Student: The target is a bacterial protein containing a PhnA N-terminal proteobacterial domain: MSKKSQSKKQERTQSLNYFGKDLVRRCAAHCELCAAGSVPLSIFEVEPVPKEPELKHCLMICELCQQNLLRPKKMQVNHWRCLTTTIWSEVTAAKVVAVVVLQYLAADHAWAQEYLEQAYLDAQEQAWVDDWSL

The starting design is a 92-residue minibinder: NDLELAAYYKFKFIEDMIEVYEEELEEGEGKFFEVSSDDSIEEQVEEAIKYYLETGFLYFPGVPYGDEEAAKRALKAAKQALKKQKKKAKKQ

Predicted complex (target, then binder):
């Protein structure tokens, strides 16, 4: 790791924390994916991660959601039953993640396909979903 | 030095959280720090801040929904815990 790589990492962290008040207000102390309260939350950037940090790509999510997203082959599948609600989220990034996760699960889980059939995405949301996968 | 900068931004995030919750408390909502009944509010807030500094995950300690006085105690505790942790960070 070069010093320039570490310096860019620190600049990104500073920029992400600049969104702090907006994120705290929006999440209302709940995970923006599973709606869990009373759990630790962290800033998570939804893929594809933009070159410059953007608030619209940021979510406040719990440790369990983060673990399941980072290690999809080891995810706790039934945890994602909450996505029947998340596909209606007013937070676009949360809605996008929900659809991507359901698409990943639909190959092996009929209920995930049923949730996908209920989802409604506008053109921009669909384009975002199409730009990445687990 | 990267650890010091990372700690600084975590302190900034806690300050932002406190400010948001103070604003919401002034609006009469009183809904922000969820605490268990087993520990004091001050202990839970201090542990949450330590956990955040160590892991990057912030537990939003709170009070029973609508309990304005407990929310005020939690915010005061958060400010005190933050000052304490800033002093520790300056010592190494």
């Amino acid at each position: 790791m070069s010093k320039k790589s570490q310096s860019k990492k620190q600049e990104r962290t500073q920029s992400l924390n600049y969104f702090g008040k907006d994120l705290v207000r929006r999440c209302a102390a709940h995970c923006e994916l599973c709606a869990a309260g009373s759990v630790p939350l962290s800033i998570f950037e939804v893929e594809p991660v933009p070159k410059e940090p953007e608030l619209k790509h940021c979510l406040m999510i719990c440790e369990l959601c983060q673990q399941n997203l980072l290690r999809p082959k080891k995810m706790q599948v039934n945890h994602w039953r909450c996505l029947t609600t998340t596909i209606w989220s007013e937070v676009t990034a949360a809605k996008v993640v929900a659809v991507v996760v359901l698409q990943y699960l639909a190959a092996d889980h009929a209920w995930a396909q049923e949730y996908l059939e209920q989802a409604y995405l506008d053109a921009q949301e669909q384009a975002w979903v199409d730009d990445w996968s687990l | 030095n990267d650890l010091e900068l990372a700690a600084y931004y975590k302190f900034k995030f806690i300050e932002d959280m406190i400010e948001v919750y103070e604003e919401e408390l002034e609006e009469g909502e009183g809904k922000f720090f969820e605490v268990s009944s087993d520990d004091s509010i001050e202990e839970q807030v201090e542990e949450a801040i330590k956990y955040y500094l160590e892991t990057g995950f912030l537990y939003f300690p709170g009070v029973p929904y609508g309990d304005e006085e407990a929310a005020k105690r939690a915010l005061k505790a958060a400010k005190q815990a933050l000052k304490k942790q800033k002093k520790k960070a300056k010592k190494q």

Where do they meet?

Tutor: The binder's first helix lies along a helical face of the target, with binder Phe13 against target Gly20, Val24, Ile43 and Met60. Binder loop residues Gly56 to Phe60 run beside the target's Ser38 to Ser42, partly a strand. All the structures here, and every gain, loss or tie, are computed rather than measured.

Student: Each candidate edits the binder of the best design so far, which we call the reference. What is the verdict on Tyr9→Phe?

Tutor: Predicted to be beneficial. Tyrosine rests on target Thr13, Gln14 and Asn17 and hydrogen-bonds to Gln14. Phenylalanine keeps the packing without that bond, suggesting that the ring is the useful part. The edit is kept.

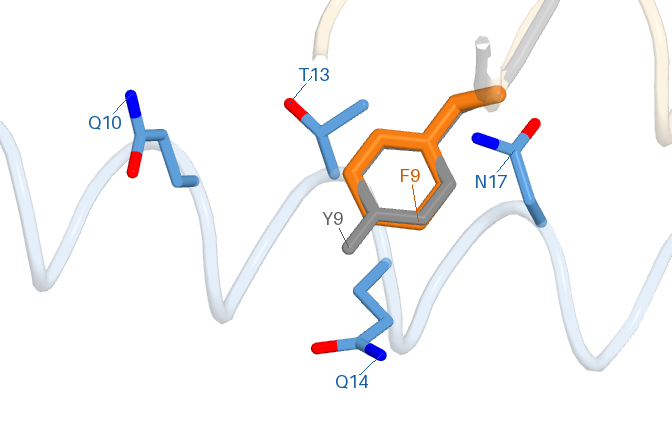
Tyr9→Phe, old side chain gray and new orange, with target Gln10, Thr13, Gln14 and Asn17 in blue. The close-ups each come from a single predicted structure, whose polar contacts are dashed; the discussion ignores those that don't recur across predictions.

Student: Would Asp16→Glu + Phe57→Ser bind any differently from the reference?

Tutor: Yes, far more weakly, by prediction. Binder Asp16 touches target Gly20 and Lys21, while binder Phe57 covers target Pro40, Leu41, Ser42 and Glu63. The candidate has no reliable bound structure. Losing the ring is a plausible cause, but the two edits cannot be separated.

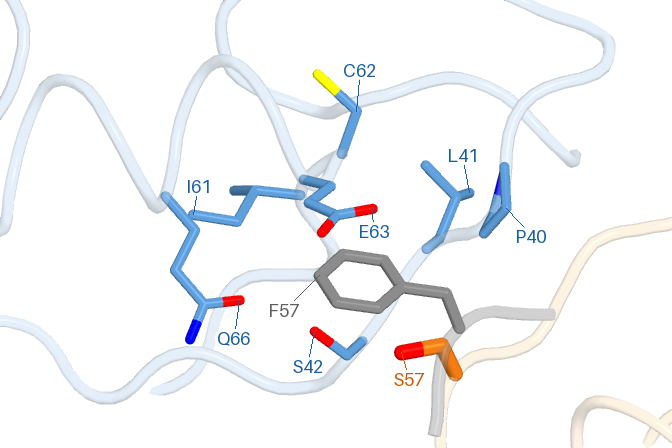
Phe57→Ser with target Pro40, Leu41, Ser42 and Glu63.

Student: Is binding gained or reduced with Tyr59→Asn?

Tutor: Greatly reduced, in the model. This loop tyrosine lies across target Ser38, Val39 and Pro40, and with asparagine the binder cannot be placed confidently. A small polar amide probably covers that surface poorly.

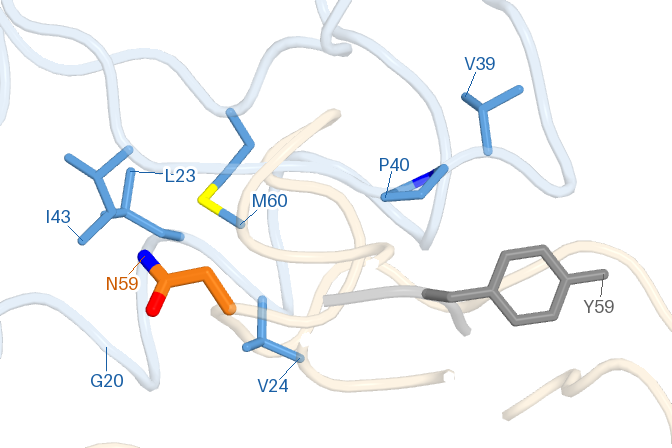
Tyr59→Asn, overlaid on the reference pose, with target Val24, Val39 and Pro40.

Student: Does Phe13→Ile + Phe32→Tyr undermine what the reference does well?

Tutor: Yes, it is predicted to undermine it badly. Binder Phe13 meets target Gly20, Val24 and Met60, whereas binder Phe32, in a loop, has no lasting target contact. The candidate's placement is uncertain. Position 13 is the likelier culprit, though neither edit is isolated.

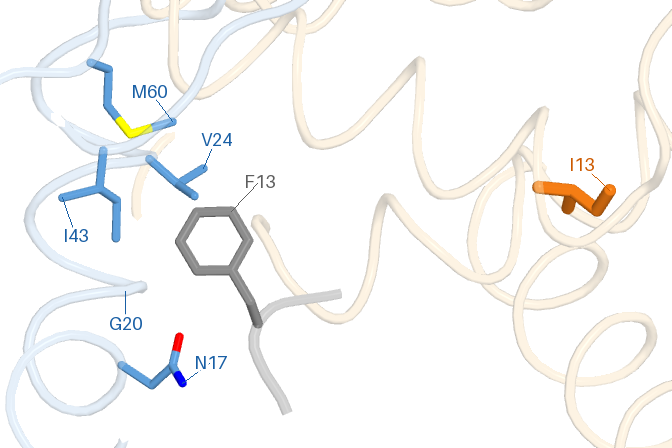
Phe13→Ile, overlaid on the reference pose, with target Gly20, Val24, Ile43 and Met60.

Student: Consider Phe57→Tyr. Does it raise, lower or preserve binding?

Tutor: It sharply lowers predicted binding. Phenylalanine fits against target Pro40, Leu41, Ser42 and Glu63, yet one added hydroxyl leaves no trustworthy complex. The site may lack room for it, or bury it without a partner.

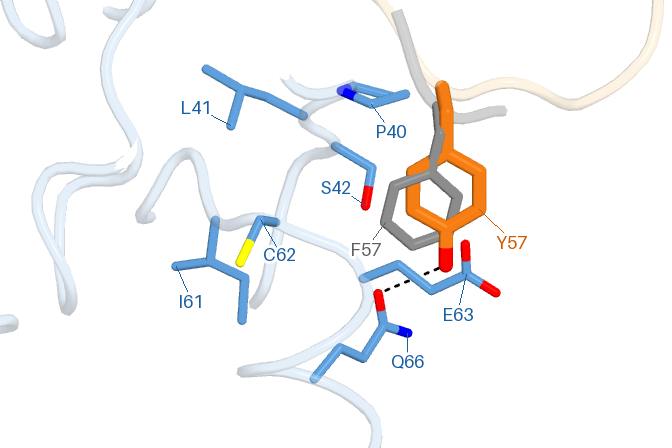
Phe57→Tyr with target Pro40, Ser42, Cys62 and Glu63.

Student: What is the verdict on Leu58→Ser?

Tutor: Strongly detrimental, as computed. This loop leucine pairs its backbone with that of target Leu41, and the serine candidate finds no dependable pose. Serine could make the same hydrogen bond, so the contact doesn't explain the loss. Perhaps leucine's bulk holds the loop in shape.

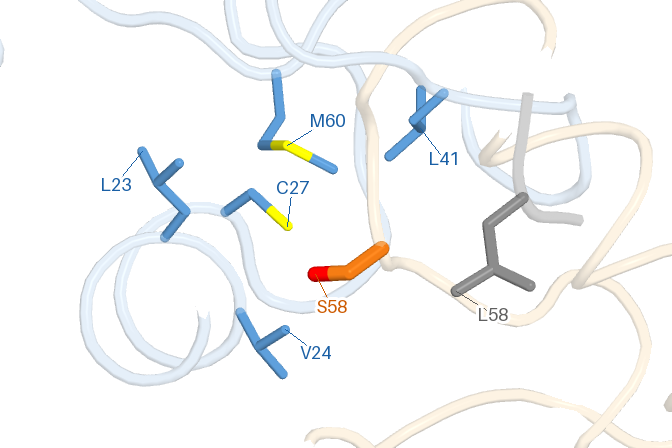
Leu58→Ser, overlaid on the reference pose, with target Val24, Leu41 and Met60.

Student: Would Glu34→Trp change how the binder holds the target?

Tutor: Yes, it is expected to bind more strongly. The loop glutamate hydrogen-bonds to target Ser38, while tryptophan only grazes that residue, so direct contacts don't account for the gain. This candidate becomes the reference.

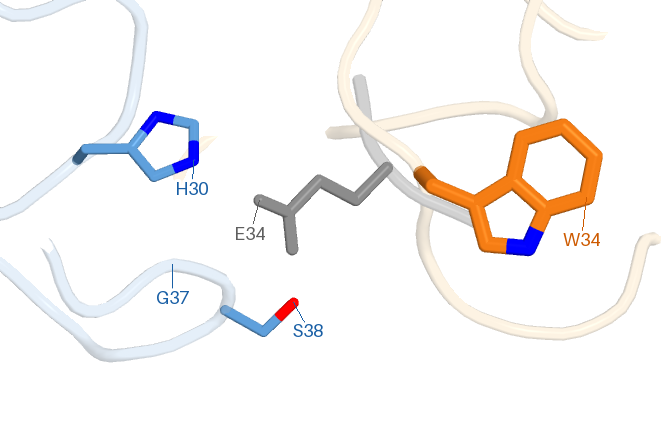
Glu34→Trp with target His30, Gly37 and Ser38.

Student: Is binding gained or reduced with Phe60→Asp?

Tutor: Predicted binding is much reduced. The loop's ring nestles among target Val24, Cys27, Ala29, Leu41 and Met60, and with aspartate no convincing complex emerges. Burying a charge in such a nonpolar patch is probably costly.

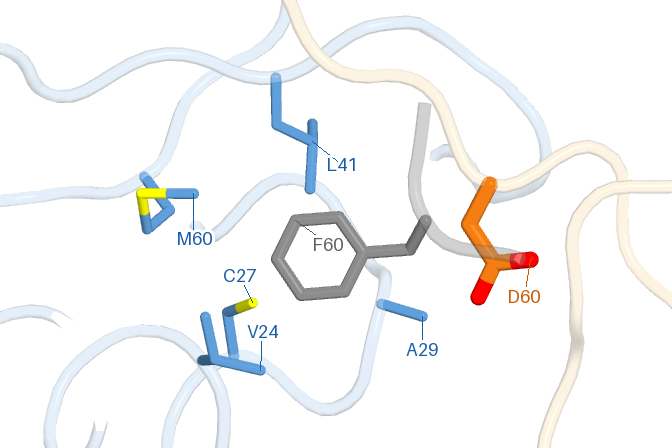
Phe60→Asp with target Val24, Cys27, Ala29, Leu41 and Met60.

Student: Does Tyr8→Glu undermine the reference?

Tutor: No, it is predicted to build on it. Neither side chain at this first-helix position holds a contact with the target. Elsewhere, binder Tyr51 regains a hydrogen bond to target Glu63 that the starting design has, so the effect may be indirect. Glu8 carries forward.

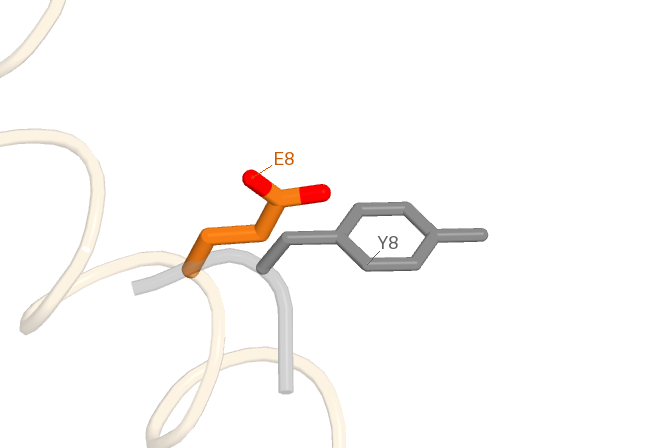
Tyr8→Glu, with no target residue close enough to draw.

Student: Consider Phe13→Leu. Does it raise, lower or preserve binding?

Tutor: It lowers modelled binding steeply. Phenylalanine reaches target Gly20, Val24, Ile43 and Met60, but leucine retains only Gly20, and binder Phe9 also loses target Thr13. Being hydrophobic seems insufficient without the ring's reach and shape.

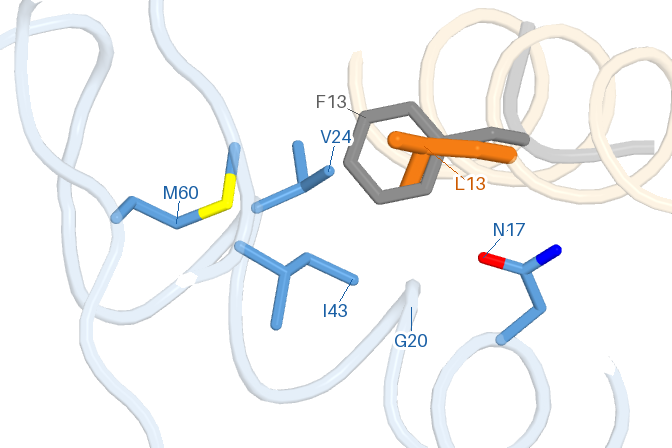
Phe13→Leu with target Gly20, Val24, Ile43 and Met60.

Student: And the verdict on Trp34→Phe?

Tutor: Neutral, by prediction. In the current reference, tryptophan touches and hydrogen-bonds to target Ser38, while phenylalanine makes no persistent contact. That interaction thus looks dispensable, and the earlier gain may come from removing glutamate or having either ring there. Trp34 stays.

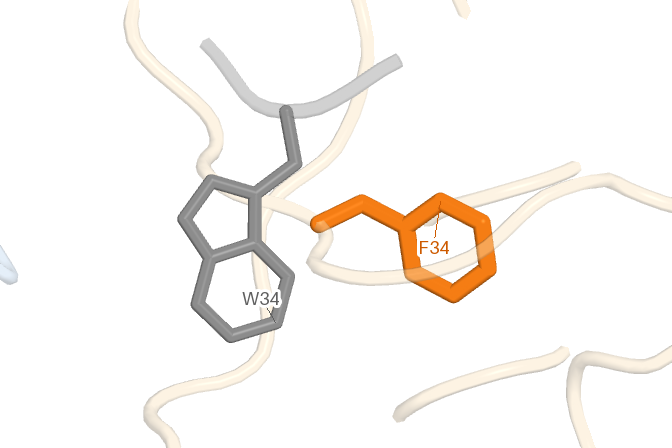
Trp34→Phe, with the old binder overlaid on the new pose and no target residue close enough to draw.

Student: Would Phe60→Gln bind any differently from the reference?

Tutor: Yes, much more weakly in the prediction. Glutamine keeps target Ala29 but gives up Val24, Cys27, Leu41 and Met60. Since an uncharged polar residue also does poorly, this patch appears to need nonpolar bulk.

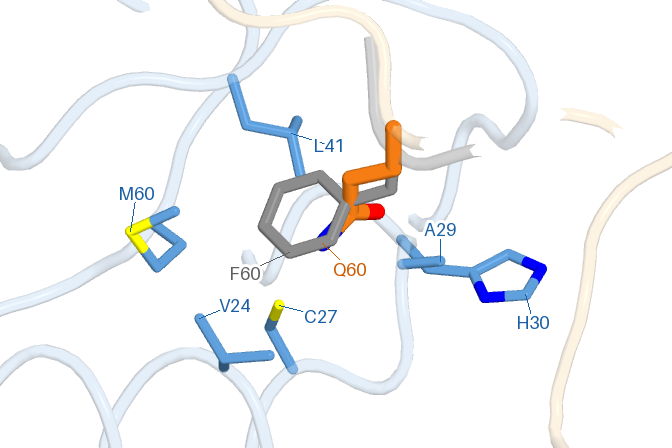
Phe60→Gln with target Val24, Cys27, Ala29, Leu41 and Met60.

Student: Is binding gained or reduced with Asp2→Glu + Ala7→Leu?

Tutor: Gained, as modelled. In the binder's first helix, Asp2 has no regular target partner, while the longer Glu2 forms a salt bridge with target Lys9. Position 7 makes no stable target contact either way. The bridge is an appealing explanation, but leucine might help within the binder, so neither earns sole credit. Both join the reference.

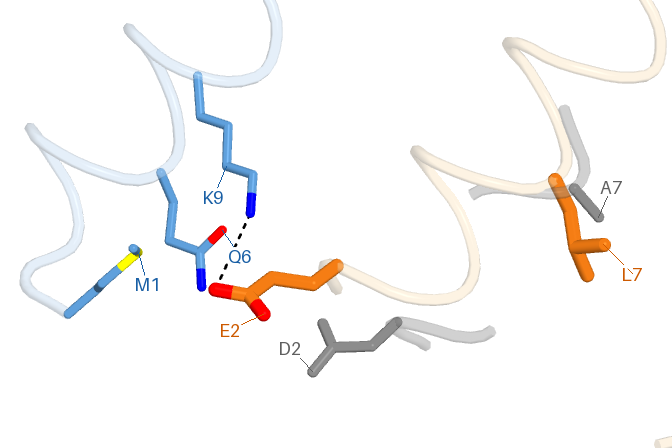
Asp2→Glu + Ala7→Leu, with the old binder overlaid on the new pose, beside target Met1, Gln6 and Lys9.

Student: Does Phe13→Ser undermine the reference?

Tutor: Yes, it is predicted to undermine it drastically. Serine is probably too small and polar to replace the ring against target Gly20, Val24, Ile43 and Met60, and the binder has no well-defined pose. Phe13 stays.

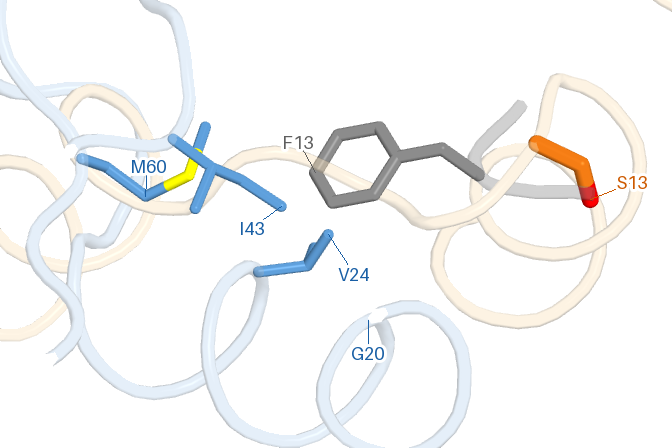
Phe13→Ser, overlaid on the reference pose, with target Gly20, Val24, Ile43 and Met60.

Student: Consider Leu5→Ile. Does it raise, lower or preserve binding?

Tutor: It preserves predicted binding. This first-helix leucine leans on target Lys9 and Gln10, and isoleucine shifts to Gln10 and Thr13, apparently an even trade. The reference keeps Leu5.

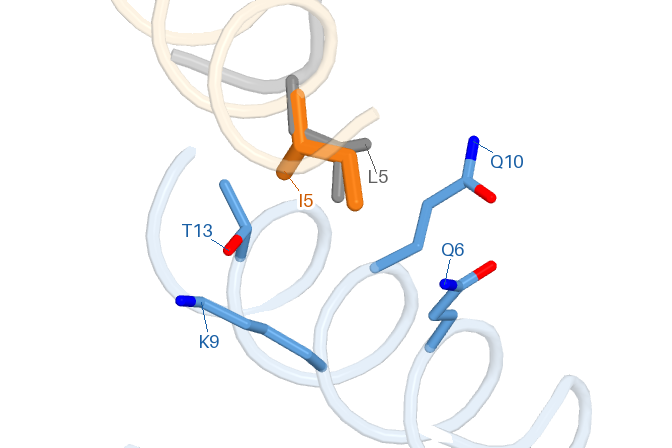
Leu5→Ile with target Gln6, Lys9, Gln10 and Thr13.

Student: What is the verdict on Tyr59→His?

Tutor: Computed to be neutral. Histidine still lies against target Ser38 and Pro40, losing Val39 but adding a hydrogen bond to the Ser38 backbone. Given asparagine's poor showing, a flat ring seems to be what counts. Tyr59 stays.

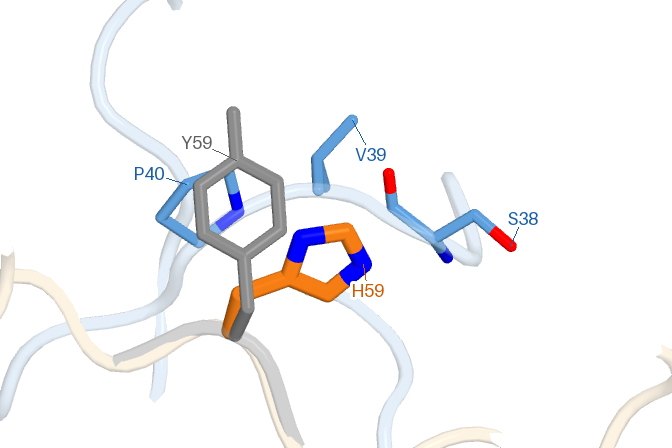
Tyr59→His with target Ser38, Val39 and Pro40.

Student: Which design is best overall?

Tutor: The one carrying Asp2→Glu + Ala7→Leu + Tyr8→Glu + Tyr9→Phe + Glu34→Trp. It is predicted to be far better than the start, with a confidently modelled interface. Its sequence is: NELELALEFKFKFIEDMIEVYEEELEEGEGKFFWVSSDDSIEEQVEEAIKYYLETGFLYFPGVPYGDEEAAKRALKAAKQALKKQKKKAKKQ

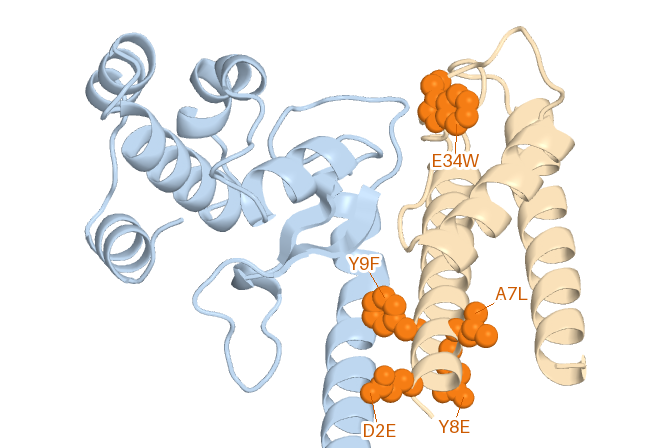
The final complex, target pale blue and binder pale orange, with side chains that differ from the start as orange spheres.

Student: What does this target want from a binder?

Tutor: The predictions favor phenylalanine at binder positions 13 and 60, on the nonpolar patch around target Val24 and Met60, and at 57, beside target Pro40. They favor leucine at 58, where the backbones pair, a ring such as tyrosine or histidine at 59, and phenylalanine over tyrosine at 9.

Around that core, they prefer an aromatic residue to glutamate at binder position 34, glutamate to tyrosine at 8, and Glu2 together with Leu7. Binder Glu2, Glu19 and Glu23 pair with target Lys9, Lys21 and Arg25, though no bridge is tested alone. The predictions argue against smaller side chains at binder position 13, small polar ones from 57 to 60, and even an added hydroxyl at 57.